Designing a minibinder for a Jeotgalibaca esterase

A tryptophan on the last helix of the target, an esterase family protein from Jeotgalibaca, marks a site where nonpolar side chains lie among charged ones.

Target sequence: MGVINGTMWSDALGMNVGYSAVLPEGMKGPYEVLYLLHGHSDDHHAWLYHTGLTRYLEGRNLAVFMPQVHLSFYADMVAGGKYWTFISEEFPEKLHRIYHISDKREETFVAGLSMGGYGAFKLGLNKPEMFRGAASFSGALDVVALWEGDSNRNNTFLNAFGSVEQLRGSLNDLVAVAENLSVDDTLPAYYQSCGSEDFLIENNRSFKEVMAPFDFVYTERPGVHDWHFWDAELPLLFKWMDGLKYEDA

Starting minibinder, 69 residues: GENPSEERMREIFEAAAPGGSPDERATLARVFGKAARRQRALGLSAQEQAENLTLSARALAEKLRRASQ

Backbone model:
């Protein structure tokens, strides 16, 4: 496995931004693609530091990219950078110029934890033509409910979304996005998991109802909001992805 | 049984969209057939699979009805 820590100039962000990558060795491209997204307190190194990611990837023709998005909630922030434009357009476009990776929807996936679970579903629901599958682990999925229920997070959501009024019905409001999305065979498959002792469990149980009409798997098992849970989700993610590829064949 | 049978899937579809059109039933069968296979591959119990599929069938039938109004 090739492990890369890189930096790229981002026009969307107006700065250099870091990313990590894990690339197959001894395999011909183009590689299948996984965008693997970090949570609010993490950076682009976190998946590599806290998990067995490189061991789980042995023998897979899969390139994994882990971008830095700071505290943005993957948004074009009201008070901050254009992280949605970065993650949904610029980052994929630049990676395709740098790496020999697949441009096929059927071979492109996104997953993440907490804030990154929100980011993964935001991408899968707002850019369904880009992805075969999107996965959320312990995702902060209904951000309207989180903001209205916890005033201690106002600065984070204020910077990202401006106000609850601006957030409601926007592409950042995943409940609204999902409710307005028509179901058909061209949509991604979706995977949602959360630990039963995670503080986001009720948010995830509620969002499960929103996702129910889609090609969707919900799993819930004992666990809290921690890297032990998220490390254990990676083998399950790859098993789920394998199931999708079998059906496409 | 422990895994949803074809007959069980038909019962779920009929309950979710009683008297639904052939197109609605075909859509339900495609989406749920794929989801059921994945849930079995992930090791969900037959009860968990049935609960998830029942929720999904009801939710999809409702969404299709709203889209037709």
């Amino acid at each position: 496995m090739g492990v890369i820590n890189g930096t790229m100039w981002s026009d969307a962000l107006g700065m250099n931004v870091g990313y990590s990558a894990v690339l197959p060795e001894g395999m011909k491209g183009p590689y299948e693609v996984l965008y693997l997204l970090h949570g609010h307190s993490d950076d682009h190194h976190a998946w590599l530091y806290h998990t067995g990611l490189t061991r789980y990837l042995e023998g897979r023709n899969l390139a994994v990219f882990m971008p830095q998005v700071h505290l943005s909630f993957y948004a074009d922030m009201v008070a901050g950078g254009k992280y949605w434009t970065f993650i949904s357009e610029e980052f994929p476009e630049k990676l395709h110029r740098i790496y020999h990776i697949s441009d096929k929807r059927e071979e492109t996936f996104v997953a993440g934890l907490s804030m990154g679970g929100y980011g993964a579903f935001k991408l899968g629901l707002n850019k369904p033509e880009m992805f075969r599958g999107a996965a959320s682990f312990s995702g902060a999925l209904d951000v309207v409910a989180l903001w209205e229920g916890d005033s201690n997070r106002n600065n984070t959501f204020l910077n990202a979304f401006g106000s609850v009024e601006q957030l409601r019905g926007s592409l950042n409001d995943l409940v609204a996005v999902a409710e307005n999305l028509s179901v058909d065979d061209t949509l991604p498959a979706y995977y949602q998991s959360c630990g039963s002792e995670d503080f986001l469990i009720e948010n995830n149980r509620s969002f499960k109802e929103v996702m129910a009409p889609f090609d969707f798997v919900y799993t819930e098992r004992p666990g809290v909001h921690d890297w032990h849970f998220w490390d254990a989700e990676l083998p399950l993610l790859f098993k789920w992805m394998d199931g999708l590829k079998y059906e496409d064949a | 049984g422990e895994n949803p049978s074809e007959e069980r899937m038909r019962e779920i579809f009929e309950a979710a969209a009683p008297g639904g059109s052939p197109d609605e039933r075909a859509t339900l069968a495609r989406v749920f057939g794929k989801a059921a296979r994945r849930q079995r591959a992930l090791g969900l119990s037959a009860q968990e699979q049935a609960e998830n599929l029942t929720l999904s069938a009801r939710a999809l039938a409702e969404k299709l009805r709203r889209a037709s109004q």

Every complex here is a computed model, and every binding outcome is a prediction rather than a measurement.

At the start, the binder's helix 2 rests L42 against that tryptophan, target W240, and forms salt bridges through R30 and R38. Its helix 3 lies across target A212 and P213. Each round alters the current lead, the best design so far, and is compared with it.

1. What does A59->F do in the binder's helix 3? Result: predicted binding is reduced, and the starting design stays. Alanine sits against target A212 and P213, whereas the phenylalanine variant cannot be placed reliably. The ring may be too large for that space.

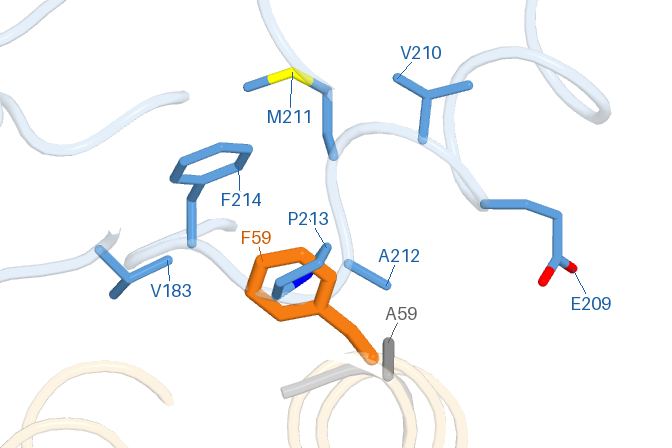
A59->F laid onto the earlier pose, with the old side chain gray, the new one orange and target residues, including A212 and P213, blue. Here and below, any dashes link polar atoms that lie close in one sampled model; some don't hold up in repeat predictions, and the text doesn't count them.

2. How do A59->N and L60->V fare together in helix 3? Result: the pair is predicted to be harmful and is dropped. Binder A59 and L60 cover target V183, A212 and P213, but the variant yields no dependable complex. Either added polarity or shorter reach could suit this nonpolar patch poorly.

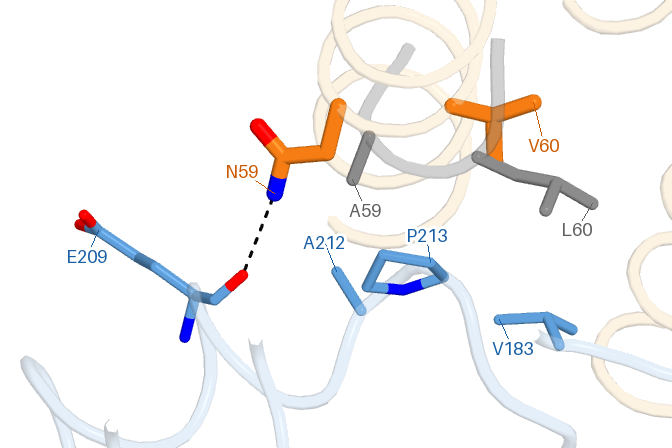
A59->N and L60->V near target V183, E209, A212 and P213.

3. What follows from A35->V in helix 2 and L44->F in the loop after it? Result: predicted binding is greatly improved, giving a new current lead. Both old residues only graze the target. Now V35 meets target D215 and F44 lies against target V217, although binder R38 leaves target W240. The larger nonpolar groups probably fill spare room, but their contributions cannot be separated.

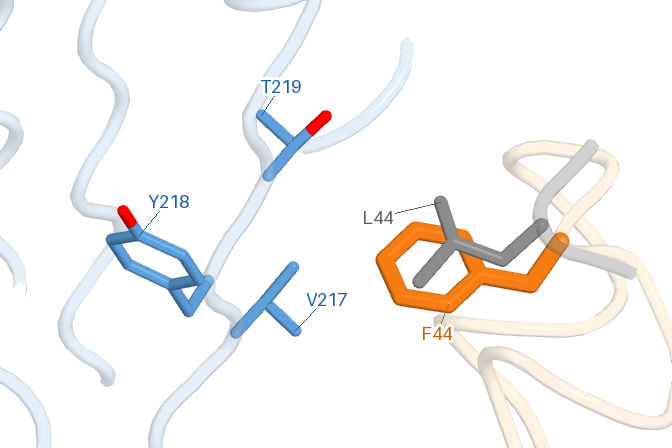
L44->F beside target V217, Y218 and T219.

4. Does L42->I, a swap between isomers in helix 2, matter? Result: it reduces predicted binding, so leucine stays. Both side chains touch target K239 and W240, leaving the loss unexplained by contacts. Isoleucine branches nearer the backbone and may fit the helix less comfortably.

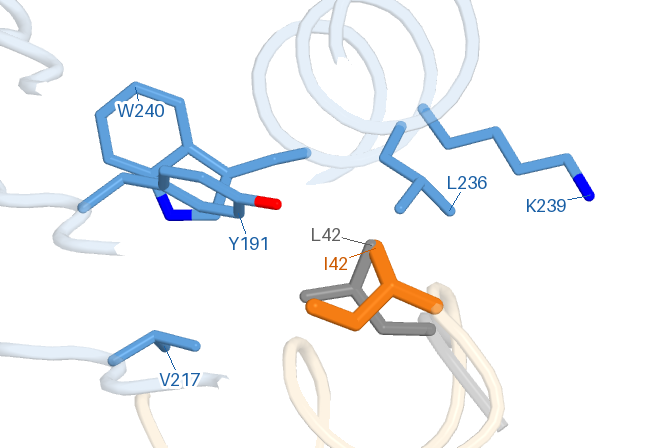
L42->I among target Y191, V217, L236, K239 and W240.

5. What about P4->V in an early binder loop, with A41->H in helix 2? Result: the pair is predicted to be very helpful and joins the current lead. Position 4 has no lasting target contact either way. Where A41 merely brushes target K239, histidine nestles against K239 and G243 and hydrogen-bonds to their backbones. Binder R37 gains a salt bridge to target E247, R38 reaches target V217, and K34 replaces V35 against target D215. Histidine seems the likelier contributor, though it is not tested alone.

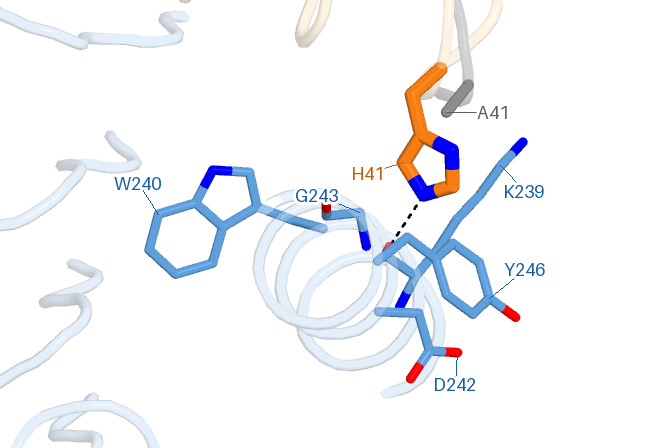
A41->H with target K239, W240, D242 and G243.

6. How does the binder respond to L28->P and L42->P, both in helix 2? Result: predicted binding is sharply reduced, and both leucines stay. Position 28 loses target V183, while position 42 keeps target K239 but loses V217 and W240. Other contacts shift, including new hydrogen bonds from binder E48 to target T219 and E220. Proline lacks the backbone hydrogen that a helix uses, so distortion is plausible.

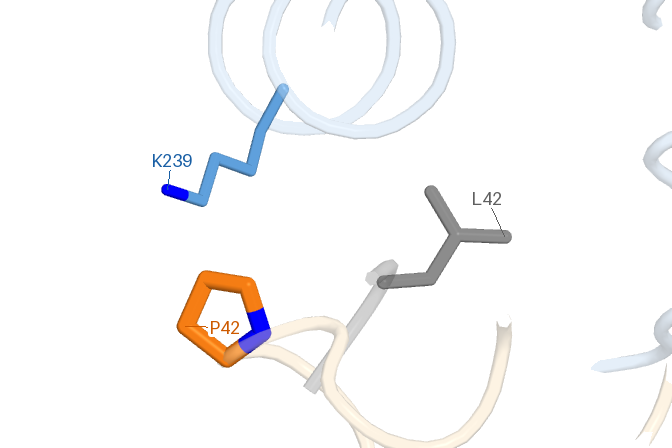
L42->P beside target K239, with the old binder laid onto the new pose.

7. What happens with L60->G in helix 3? Result: the change is predicted to be harmful and is set aside. Leucine covers target V183 and P213, whereas glycine hardly reaches P213. Despite some new contacts from helix 2, the lost nonpolar surface and a more flexible backbone probably cost more.

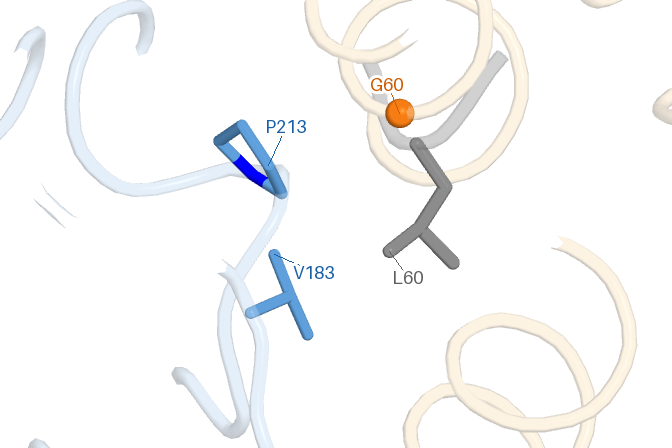
L60->G opposite target V183 and P213.

8. Where do R30->E in helix 2 and A59->I in helix 3 take the design? Result: predicted binding is much reduced, and neither is kept. Isoleucine preserves alanine's contacts with target A212 and P213, but glutamate gives up arginine's salt bridge to target D185. Charge reversal is a likely cause, though extra bulk at 59 may contribute.

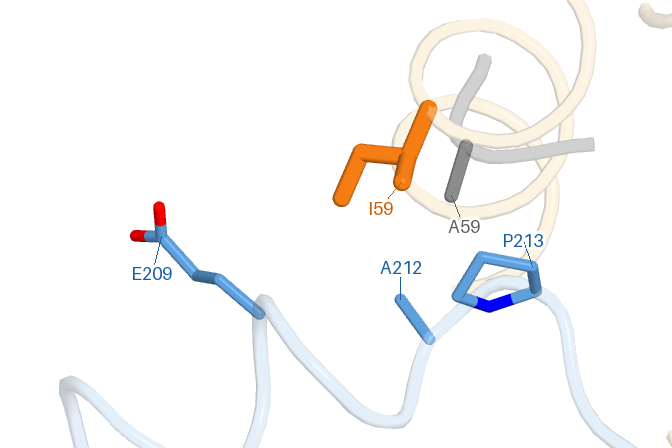
A59->I near target E209, A212 and P213.

9. What is the effect of R38->K in helix 2? Result: predicted binding is essentially unchanged, and the current lead retains arginine. Lysine makes the same salt bridges to target D215 and E247 and still touches V217 and L244. It also avoids arginine's closeness to the positive target R132, without evident benefit. Either long, positive side chain appears to serve.

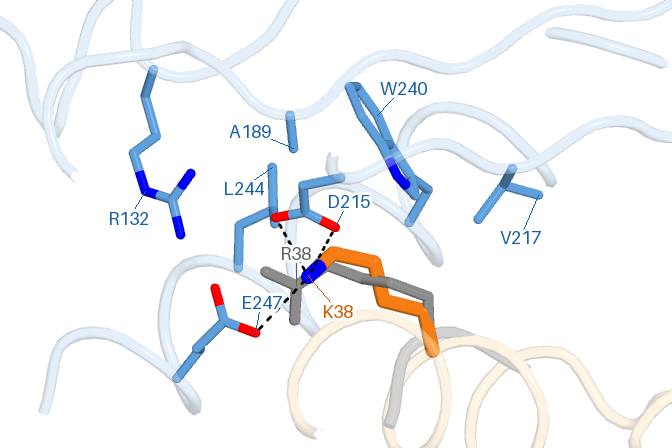
R38->K amid target R132, D215, V217, L244 and E247.

10. How do two acids fare, R30->D in helix 2 and L55->E in helix 3? Result: together they are predicted to be very harmful and are discarded. Aspartate puts a negative charge beside target D185, where there was a salt bridge. Glutamate trades leucine's packing against target K208 and A212 for a salt bridge to K208, but sits near the negative E209. Binder R37 also loses its bridge to target E247. Repulsion at either position could be responsible.

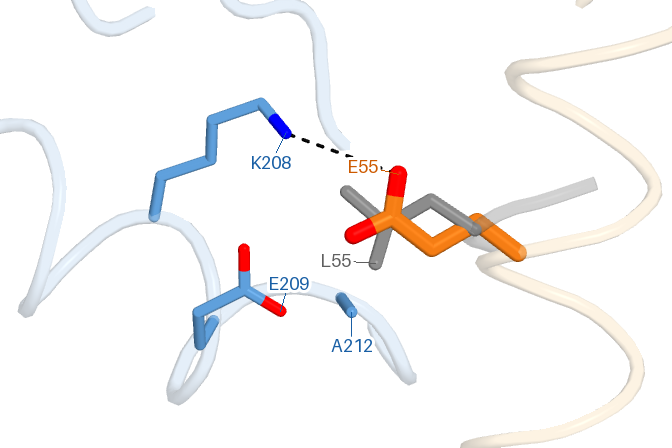
L55->E with target K208, E209 and A212.

11. What comes of T27->W and L42->H in helix 2? Result: there is a large reduction in predicted binding, so the current lead stands. Beforehand, T27 skims target V183, D184 and D185, and L42 rests on target V217, K239 and W240. Afterward, the binder's placement is too uncertain to read. A polar ring at 42 or bulk at 27 might disrupt the fit.

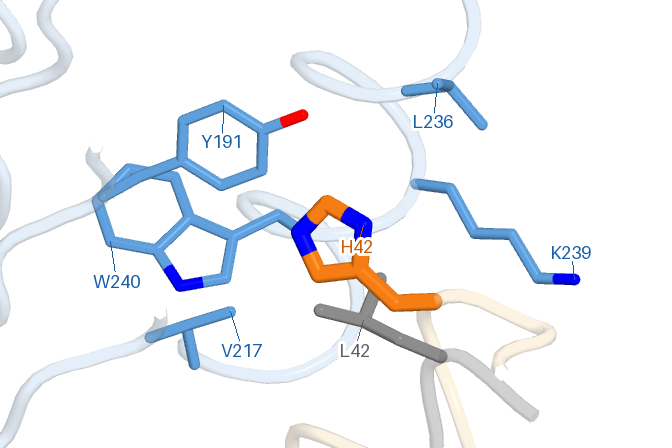
L42->H among target Y191, V217, K239 and W240.

12. Do L28->I and V35->Y, also in helix 2, make a difference? Result: they strongly reduce predicted binding and are not carried forward. Isoleucine loses leucine's contact with target V183, while tyrosine, like valine, only brushes target F214, D215 and F216. Binder R37 and L55 also part from target E247 and K208, respectively. These losses may add up, but neither change can be singled out.

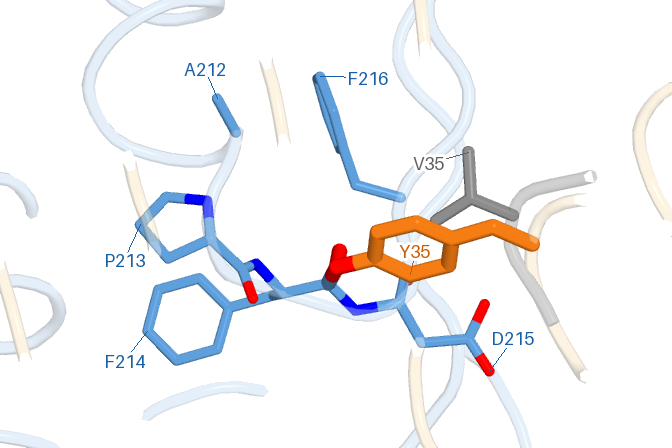
V35->Y alongside target F214, D215 and F216.

13. What does L28->D do by itself? Result: it is predicted to be very harmful, and leucine remains. Contact with target V183 disappears, as it does with proline and isoleucine. This single change suggests that leucine's nonpolar shape matters, for reaching the target or perhaps for supporting the binder's fold.

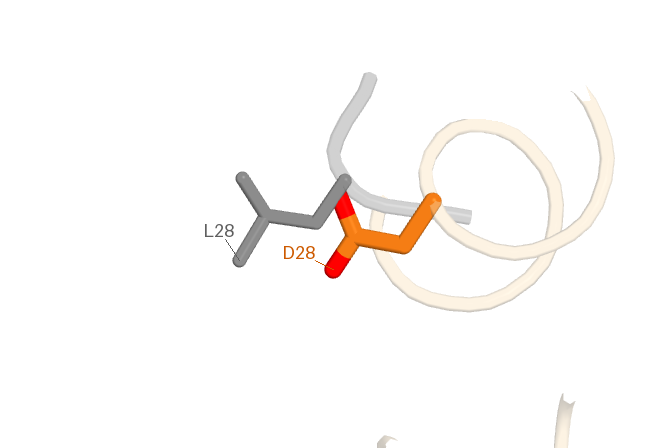
L28->D with the old binder laid onto the new pose and no target residue close enough to draw.

14. How does R38->F play out in helix 2? Result: predicted binding is greatly reduced, so arginine stays. It bridges to target D215 and E247 while lying against V217 and L244, and with phenylalanine no trustworthy arrangement emerges. Since lysine is tolerated, the missing charge is a reasonable explanation, although ring shape may also count.

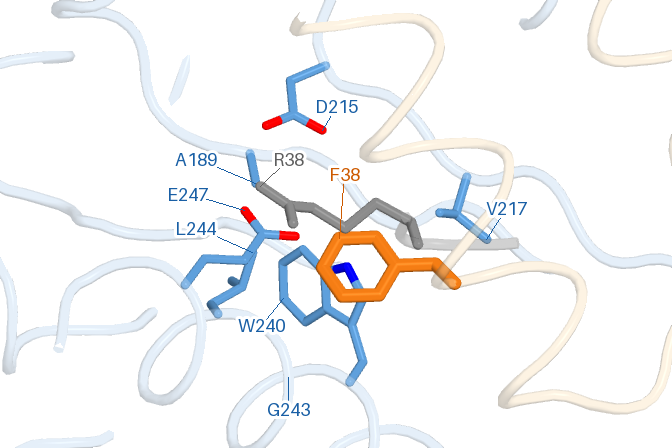
R38->F near target D215, V217, L244 and E247.

15. What happens when a binder loop takes G20->L? Result: predicted binding is improved, and the change enters the current lead. Neither residue makes a lasting target contact, and binder K63 loses its contact with target F214, so the interface does not explain the gain. An effect on the binder's own shape is possible.

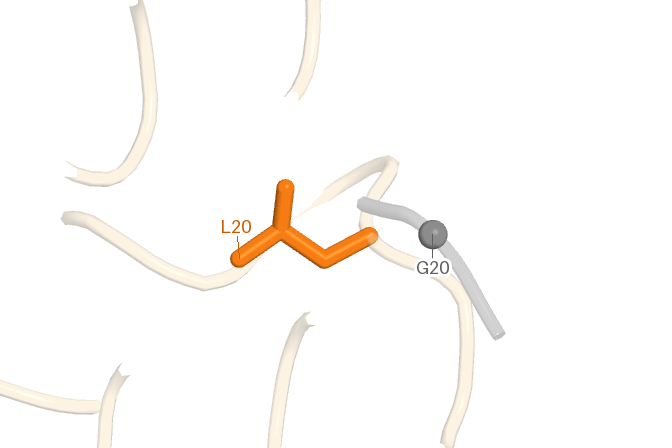
G20->L, with no target residue near enough to be shown.

The best design overall carries P4->V, G20->L, A35->V, A41->H and L44->F. Its predicted binding is greatly improved over the start, and its interface is modeled with confidence.

Final sequence: GENVSEERMREIFEAAAPGLSPDERATLARVFGKVARRQRHLGFSAQEQAENLTLSARALAEKLRRASQ

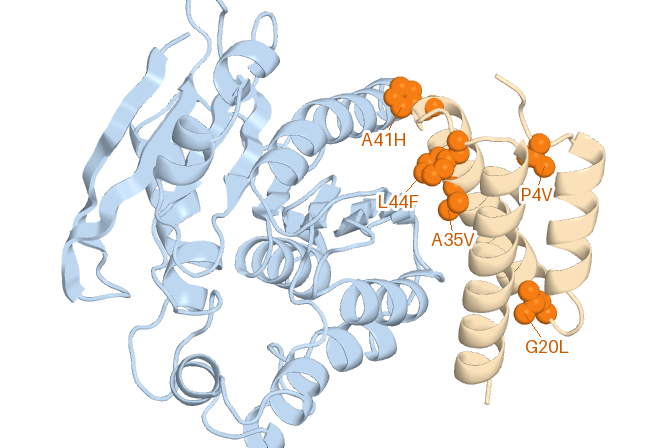
The whole final complex, with the target pale blue, the binder pale orange and side chains that differ from the start as orange spheres.

What does this target want from a binder? The predictions favor nonpolar cover in two areas. In one, binder L42 meets target V217, K239 and W240, with F44 on target V217 and T219. In the other, binder L55, a small A59 and L60 span target K208, A212, P213 and V183. Single changes support leucine at binder positions 28, 42 and 60.

Around these areas, the models favor positive side chains facing the target's acids: binder R30 and K34 at D185, R37 at E247, and arginine or lysine at 38 between D215 and E247. Hydrogen bonds to the target backbone complete the interface, from binder H41 to K239 and G243, and from binder K63 to A178, E179 and L181. The support for H41 and F44 comes only from paired changes.

The predictions argue against phenylalanine at binder position 38 or 59, isoleucine at 42, glycine at 60 and aspartate at 28. On the less direct evidence of paired changes, they also disfavor acids at 30 and 55 and prolines within helix 2.